# Changing a minibinder against an HTH tetR-type domain-containing protein

The target is an HTH tetR-type domain-containing protein from Aureimonas ureilytica.

Target sequence: MVRADSPHRRSAAPQGSSRSAIVAAAEMLFLERGFGGVSVDELAAAAGVARRTLYNHFDSKEQIFAEVMSRMSADLAQALPPAVETMGDVKTVLRLVAEAVLEFQTRADYRALVSIVIAEGKQFEWLRGEFAQLNDPYLERFARFLSFLTEGQILACANPDLAARQFIGLFNEALFWPTLMGQSVTLGRQEVIDEAIGMFLLRYQGRS

Starting binder sequence: MSEEELEEKLKELSPEELEDFIFFLRFMVNIEQAKRKKKGLPPLTAEEIEELARETYEILKRMRR

Computed backbone of the complex, before any changes:
């Protein structure tokens, strides 16, 4: 085999190291400049790799952005409380879910990604599809939890996917969306969450 | 179902199905432990946790249909 000392090879790093560097650079640049404001050459330069090395790992700028979204989705799914930390009834679990979702939504990277989709989604329609997939894994996990509670006759959710979305919506209108628009939250966080749980359980707690 | 029967059934689960079982079993245990703590009762015994495991398995089996 010929030696791999070609003049255009800048790095002998393992492929995983180069891939991670590309994704880290992409996360930083996309969050700063949006999707349309970053070129493949800028990504390669920021990652410290040749353009060819970048294309060895990714087919396109779109694929690189999808990887950033996928890592965010995994982080969000992991933010839901593990069962071992819940020491209570259904109210306690619902509170922990609400707090975990709200805490995750304070992350600058998550908020920047939401803003990119809003600002550029008309021009880059595929961005809306990628953002939907960001939230689907945690919503699916929460819906499966509600389905489990319904099968165990603790709740009565005929449509757990709908119920999961309803619960999230009950507090996001007051506690998340205004902050993304640069507005102050005027309602108390604890009261909003308490009322959301109350409304949810009034509708969905089993009566038998 | 015996403990041995449950163990055999659990071995037949996929990795994802086993993760669901473990997650929901922890939830059932946590709910019951919280109820007992509120009433000043002792925590669940190993036999009682085994009973919750059987219940959890049966719920998850029904959800697959």
């Amino acid at each position: 085999m010929v030696r791999a000392d070609s003049p255009h090879r800048r790095s002998a790093a393992p492929q995983g190291s180069s891939r991670s560097a590309i994704v880290a650079a992409a996360e930083m640049l996309f969050l700063e400049r949006g999707f349309g404001g970053v070129s493949v050459d800028e990504l390669a330069a920021a990652a410290g790799v040749a353009r060819r090395t970048l294309y060895n790992h990714f087919d396109s700028k779109e694929q690189i952005f999808a990887e950033v979204m996928s890592r965010m989705s995994a982080d969000l799914a992991q933010a839901l409380p593990p069962a071992v930390e819940t020491m209570g009834d259904v109210k306690t679990v619902l509170r922990l879910v609400a707090e975990a979702v709200l805490e995750f939504q304070t992350r600058a990277d998550y908020r920047a990604l939401v803003s990119i989709v809003i600002a550029e989604g008309k021009q880059f329609e595929w961005l809306r599809g990628e953002f939907a997939q960001l939230n689907d894994p945690y919503l699916e996990r929460f819906a499966r939890f509600l389905s489990f509670l319904t099968e165990g006759q603790i709740l009565a959710c005929a449509n757990p996917d709908l119920a999961a979305r309803q619960f999230i919506g009950l507090f996001n209108e007051a506690l998340f969306w205004p902050t993304l628009m640069g507005q102050s939250v005027t309602l108390g966080r604890q009261e909003v969450i308490d009322e959301a749980i109350g409304m949810f359980l009034l509708r969905y707690q089993g009566r038998s | 179902m015996s403990e041995e029967e449950l163990e055999e059934k659990l071995k037949e689960l996929s990795p994802e199905e086993l993760e669901d079982f473990i997650f929901f079993l922890r939830f059932m245990v946590n709910i019951e432990q919280a109820k007992r703590k509120k009433k000043g009762l002792p925590p669940l015994t190993a036999e009682e946790i085994e009973e919750l495991a059987r219940e959890t398995y049966e719920i998850l089996k029904r959800m697959r249909r």

However plausible they look, the structures and binding effects described here are computed predictions, not measurements.

## Mutant 1: K11A, E17Q, F24R, M63A

The starting binder is the first template, the design each mutant is built from and compared with. Its F24, in helix 2, rests on target F145 and F148, while M63, in helix 3, meets target R144, S147, F148 and E151. K11 and E17 make no lasting contact.

The mutant is computed to be unfavorable and has no reliable bound pose. A charge facing two aromatic rings is a plausible cause, though no change is isolated.

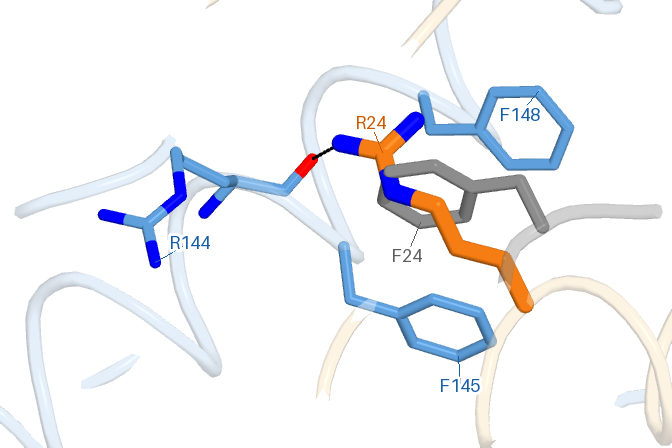
Binder F24R beside target R144, F145 and F148, with the old side chain gray, the new one orange and target residues blue. These views use one predicted model apiece and draw its polar contacts as dashes; the discussion ignores those that don't recur across predictions.

## Mutant 2: A34H, M63N

Binder A34, in helix 2, lies against target G88, and M63 covers the target helix around F148.

This pair is computed to be unfavorable, so the template stays. The binder cannot be placed with confidence. Histidine may crowd the target loop, or asparagine may be too polar to replace methionine.

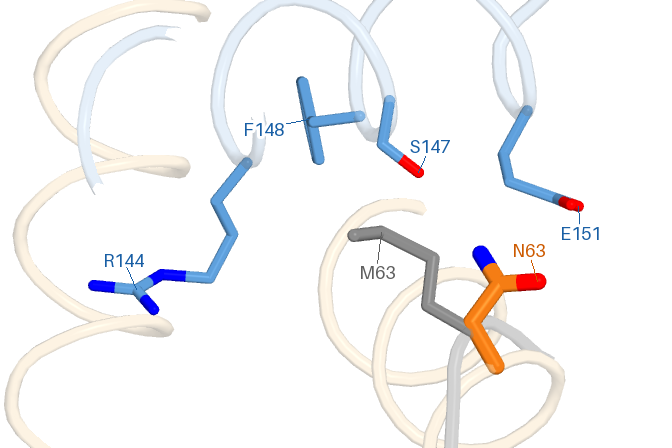
M63N, laid onto the template's pose, near target R144, S147, F148 and E151.

## Mutant 3: F23I, R62M

In helix 2, binder F23 touches target A83 and F145. In helix 3, R62 forms a salt bridge with target E151 and hydrogen-bonds to its backbone.

The computed effect is neutral, and neither change is kept. I23 meets target P82, while M62 only grazes target E151. Binder E16 gains a salt bridge to target R144 and R26 reaches target V84, perhaps offsetting the losses.

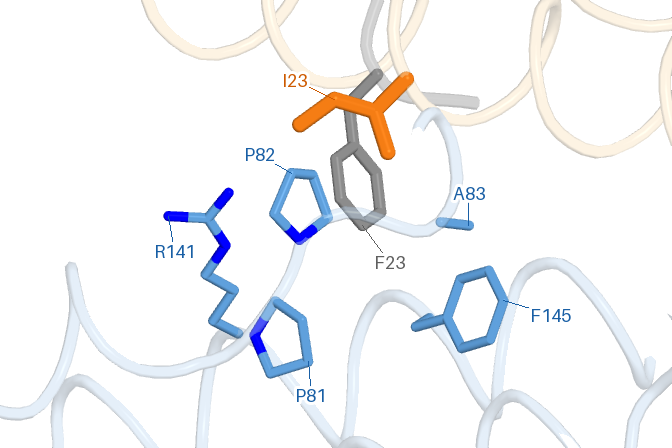
F23I with target P81, P82, A83, R141 and F145.

## Mutant 4: F24Y, I31H

Binder F24 sits on target F145 and F148. Two turns along helix 2, I31 only brushes target G88 and I154.

The mutant is computed to be strongly favorable and becomes the template. Y24 keeps both aromatic partners and hydrogen-bonds to the backbone of target F145. H31 settles against target G88 and I154, hydrogen-bonding to the G88 backbone. Binder F27 also extends to target D89 and V90, and M28 to target I154. Closer packing and the new hydrogen bonds probably contribute, but the credit belongs to the pair.

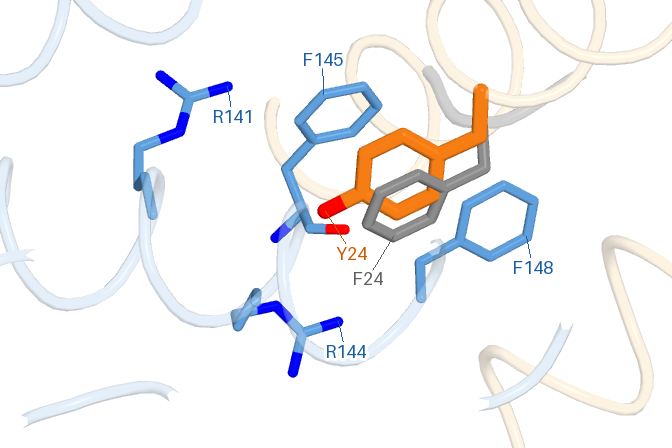
F24Y with target R141, R144, F145 and F148.

## Mutant 5: D20E, I59L

Binder D20, in helix 2, forms a salt bridge with target R141. I59, in helix 3, leans on target F148 and E151.

These changes are computed to be neutral and are set aside. E20 pairs with target R144 instead, and L59 keeps the same neighbors. Both preserve side-chain character, which may be why so little shifts.

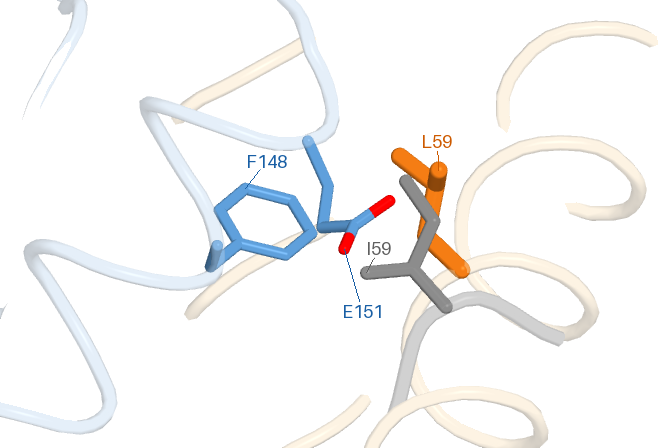
I59L beside target F148 and E151.

## Mutant 6: Y24L, F27V, H31W, M63Y

Binder Y24 and H31 hydrogen-bond to the backbones of target F145 and G88, respectively. Between them, F27 nestles among target G88, D89, V90, V93, F145 and L149. M63 touches target R144, S147 and F148.

Together the changes are computed to be strongly unfavorable. No dependable pose emerges. Removing two central aromatic rings while enlarging two other side chains probably spoils the fit.

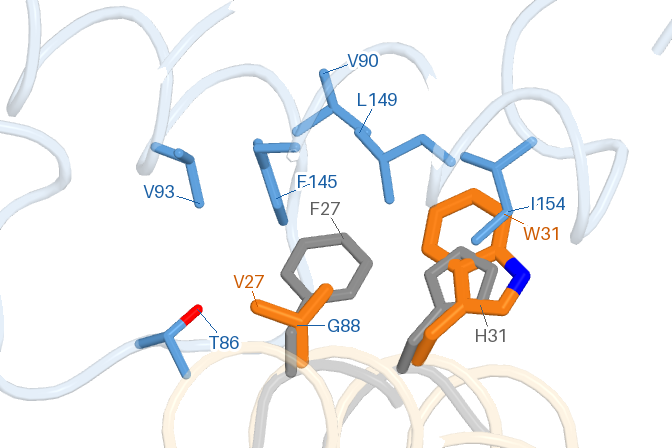
F27V and H31W, laid onto the template's pose, with target T86, G88, V90, V93, F145, L149 and I154.

## Mutant 7: E19V, F23L, H31Q, I59N

In helix 2, binder E19 pairs with target R141, F23 touches target P81, T86 and F145, and H31 meets target G88 and I154. I59 rests on target F148 and E151.

The result is computed to be unfavorable. V19 loses the salt bridge, L23 retains only target T86, and Q31 touches only target G88, without the hydrogen bond. N59 keeps the old partners, so thinner contact along helix 2 seems the likelier cause.

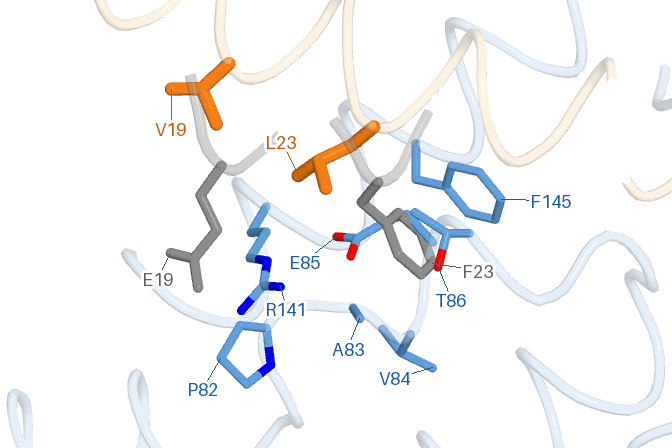
F23L and E19V with target P82 through T86, R141 and F145.

## Mutant 8: M63A

Binder M63, near the end of helix 3, lies across target R144, S147 and F148.

Alanine is computed to be favorable and enters the template. A63 touches target S147 and E151, and its backbone hydrogen-bonds to S147. Binder I59 now reaches target G152, suggesting that a smaller side chain lets the helix approach more closely. In hindsight, mutant 1 probably suffers from its other changes.

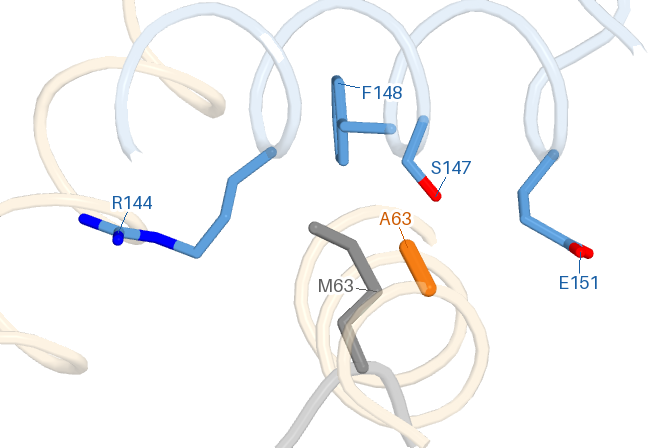
M63A beside target R144, S147, F148 and E151.

## Mutant 9: D20F, A63L

In this template, binder D20 forms a salt bridge with target R144, and A63 sits against target S147 and E151.

The pair is computed to be strongly unfavorable and is dropped. F20 lies against target R141 and R144 but cannot complement their charge. L63 touches target S147 and F148 without the backbone hydrogen bond. The lost salt bridge, renewed bulk at position 63, or both could be responsible.

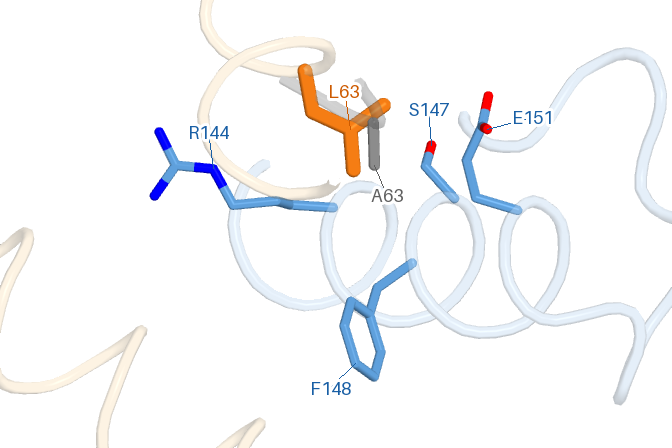
A63L beside target R144, S147, F148 and E151.

## Mutant 10: R26V, H31Y, I59L, L60Q

Binder R26, in helix 2, skims target A83, and L60, in helix 3, skims target F148. H31 contacts target G88 and I154, while I59 meets target F148, E151 and G152.

Computed to be favorable, this mutant becomes the template. V26 fits against target A83, Y31 keeps its neighbors but loses the hydrogen bond, and the contacts at 59 and 60 are unchanged. Better nonpolar packing may explain the gain, though no single change can claim it. The hydrogen bond at 31 appears dispensable.

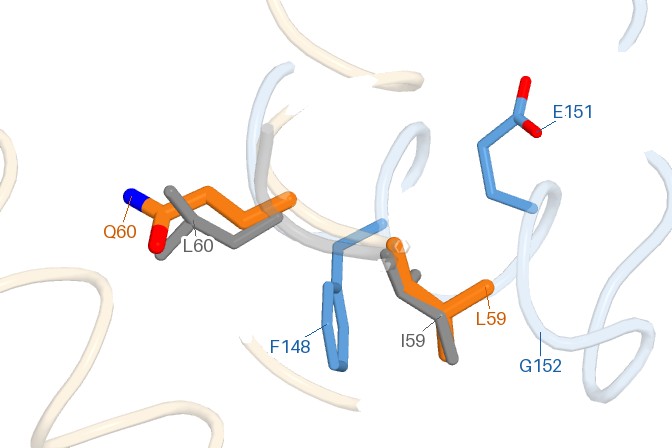
I59L and L60Q with target F148, E151 and G152.

## Mutant 11: E16A, F23Y

Binder E16, early in helix 2, forms a salt bridge with target R144. F23 covers target P82, A83, T86 and F145.

The mutant is computed to be neutral, leaving the template as it is. A16 loses contact, while Y23 gives up target T86, reaches target L80 and P81, and hydrogen-bonds to the P81 backbone. Gains and losses may cancel.

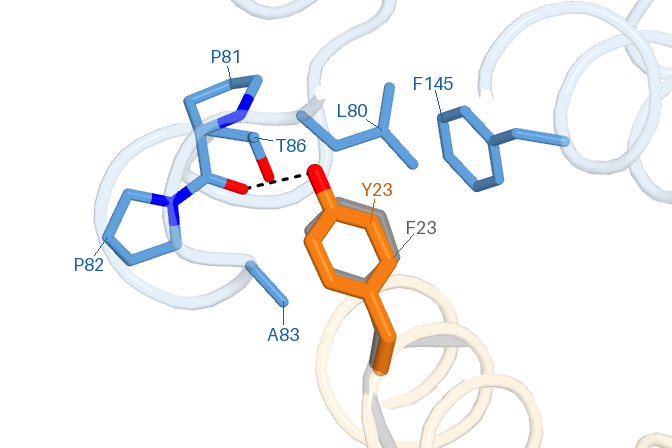
F23Y with target L80, P81, P82, A83, T86 and F145.

## Mutant 12: R62K

Binder R62 lies against target E151 and forms a salt bridge with it.

Lysine is computed to make no real difference and is not adopted. K62 keeps the contact without the salt bridge, which suggests that this charge pair contributes little.

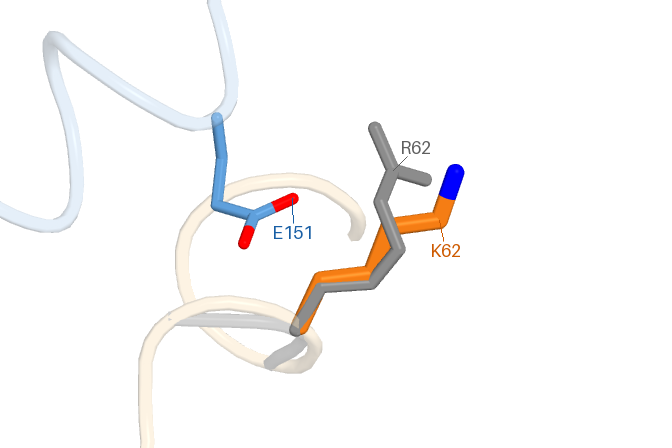
R62K beside target E151.

## Mutant 13: R65Q

R65, the binder's last residue, lies beyond helix 3 and only brushes target P160 and D161.

The change is computed to be neutral, and the template stands. Q65 has no persistent partner, while binder D20 gains a salt bridge to target R141. The terminus is probably too peripheral to matter much.

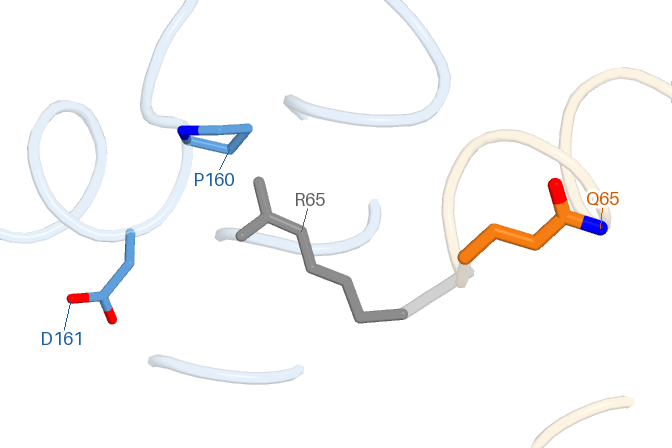
R65Q near target P160 and D161.

## Mutant 14: F27M

Binder F27 spans target loop residues T86, G88 and D89 and the target's hydrophobic V93, F145 and L149.

This single change is computed to be strongly unfavorable. M27 holds the hydrophobic partners but loses the loop, and binder M28 loses target I154. Hydrophobicity alone seems insufficient: a broad, rigid ring probably bridges these surfaces better than a slender, flexible chain.

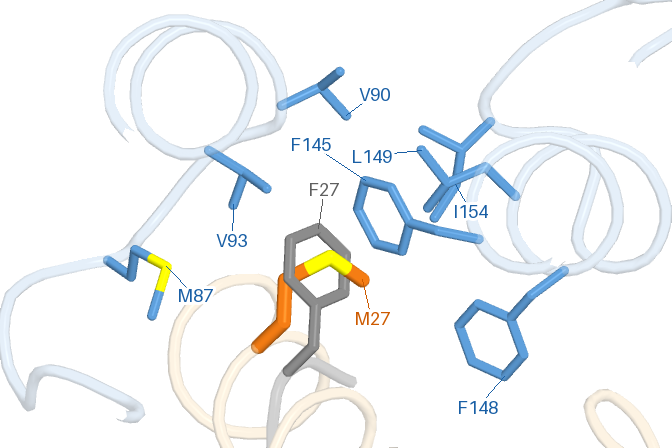
F27M among target M87, V90, V93, F145, F148, L149 and I154.

## Mutant 15: Y24F, F27M, L59I, R62H

Binder Y24 rests on target F145 and F148, now without its hydrogen bond, and F27 bridges the target's loop and hydrophobic patch. L59 touches target F148, E151 and G152, and R62 pairs with target E151.

The combination is computed to be strongly unfavorable. There is no trustworthy pose to inspect. F27M, damaging by itself, is the leading suspect, though the other changes may contribute.

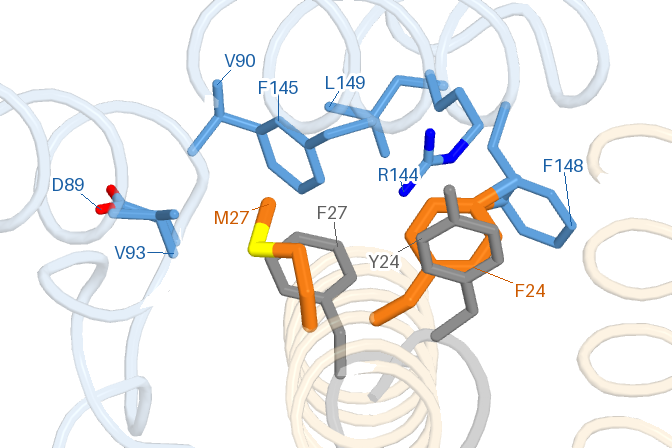
F27M and Y24F with target D89, V90, V93, R144, F145, F148 and L149.

## Mutant 16: Y24R, Y31R, E50M, R65Q

Binder Y24 contacts target F145 and F148, and Y31 contacts target G88 and I154. E50, in helix 3, has no stable target partner, and R65 grazes target P160 and D161.

This set is computed to be unfavorable. Both new arginines keep the tyrosines' neighbors, and M50 and Q65 make no lasting contact, so lost partners hardly explain the result. Placing charges against nonpolar surfaces, partly away from water, is the likely cost.

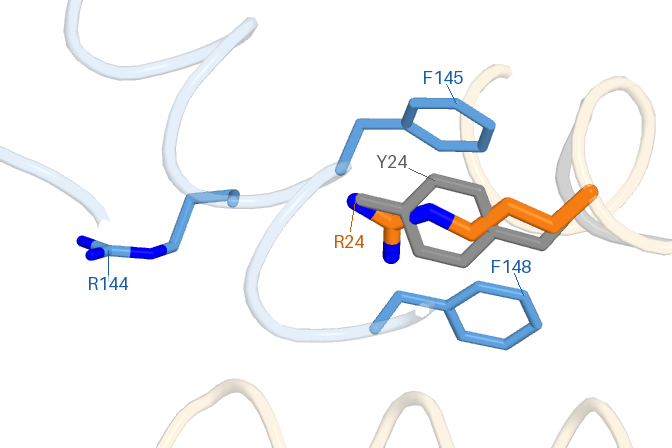
Y24R beside target R144, F145 and F148.

## Mutant 17: N30L

Binder N30, in helix 2, touches M87 in the target loop.

Leucine here is computed to be unfavorable. L30 touches the same residue, so the contacts offer no explanation. A polar amide may better suit the loop's backbone.

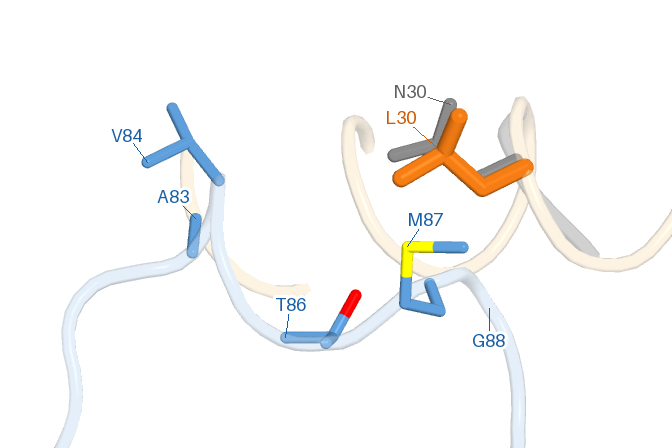
N30L with target A83, V84, T86, M87 and G88.

## Mutant 18: E19W

Binder E19 makes only glancing contact with target R141.

The change is computed to be unfavorable and is discarded. W19 does lie against that arginine, but the added packing may not repay the loss of a negative charge near a positive patch.

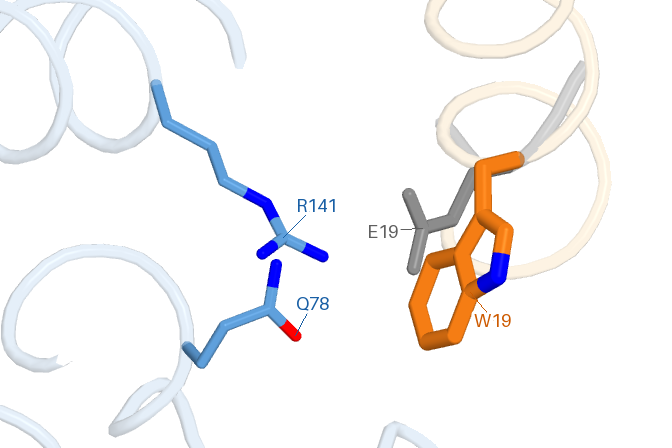
E19W near target Q78 and R141.

## The final design

The best design is mutant 10, computed to be strongly favorable relative to the start. It carries F24Y, R26V, I31Y, I59L, L60Q and M63A, and its interface is predicted with confidence.

Final binder sequence: MSEEELEEKLKELSPEELEDFIFYLVFMVNYEQAKRKKKGLPPLTAEEIEELARETYELQKRARR

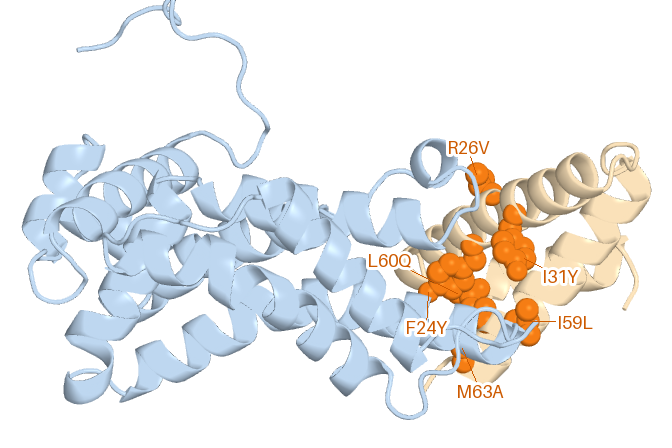
The whole final complex, with the target pale blue, the binder pale orange and side chains that differ from the start as orange spheres.

## What this target wants from a binder

The predictions favor an aromatic face on binder helix 2. F27 has the clearest support, joining the target's T86–D89 loop to its V93, F145 and L149. Beside it, they favor tyrosine at 24 against target F145 and F148, and tyrosine or histidine at 31 against target G88 and I154, although neither position is tested alone. On helix 3, they favor a small residue at 63, close to target S147, and accept leucine or isoleucine at 59.

Around this core, the modelled preference is for acidic residues at binder 19 and 20, near target R141 and R144, and for asparagine over leucine at 30. Binder positions 23, 62 and 65 tolerate some variation. The predictions argue against removing the ring at 27 or placing tryptophan at 19. Less directly, since the evidence comes from combined changes, they also discourage arginine at 24 or 31, phenylalanine at 20 and leucine at 63.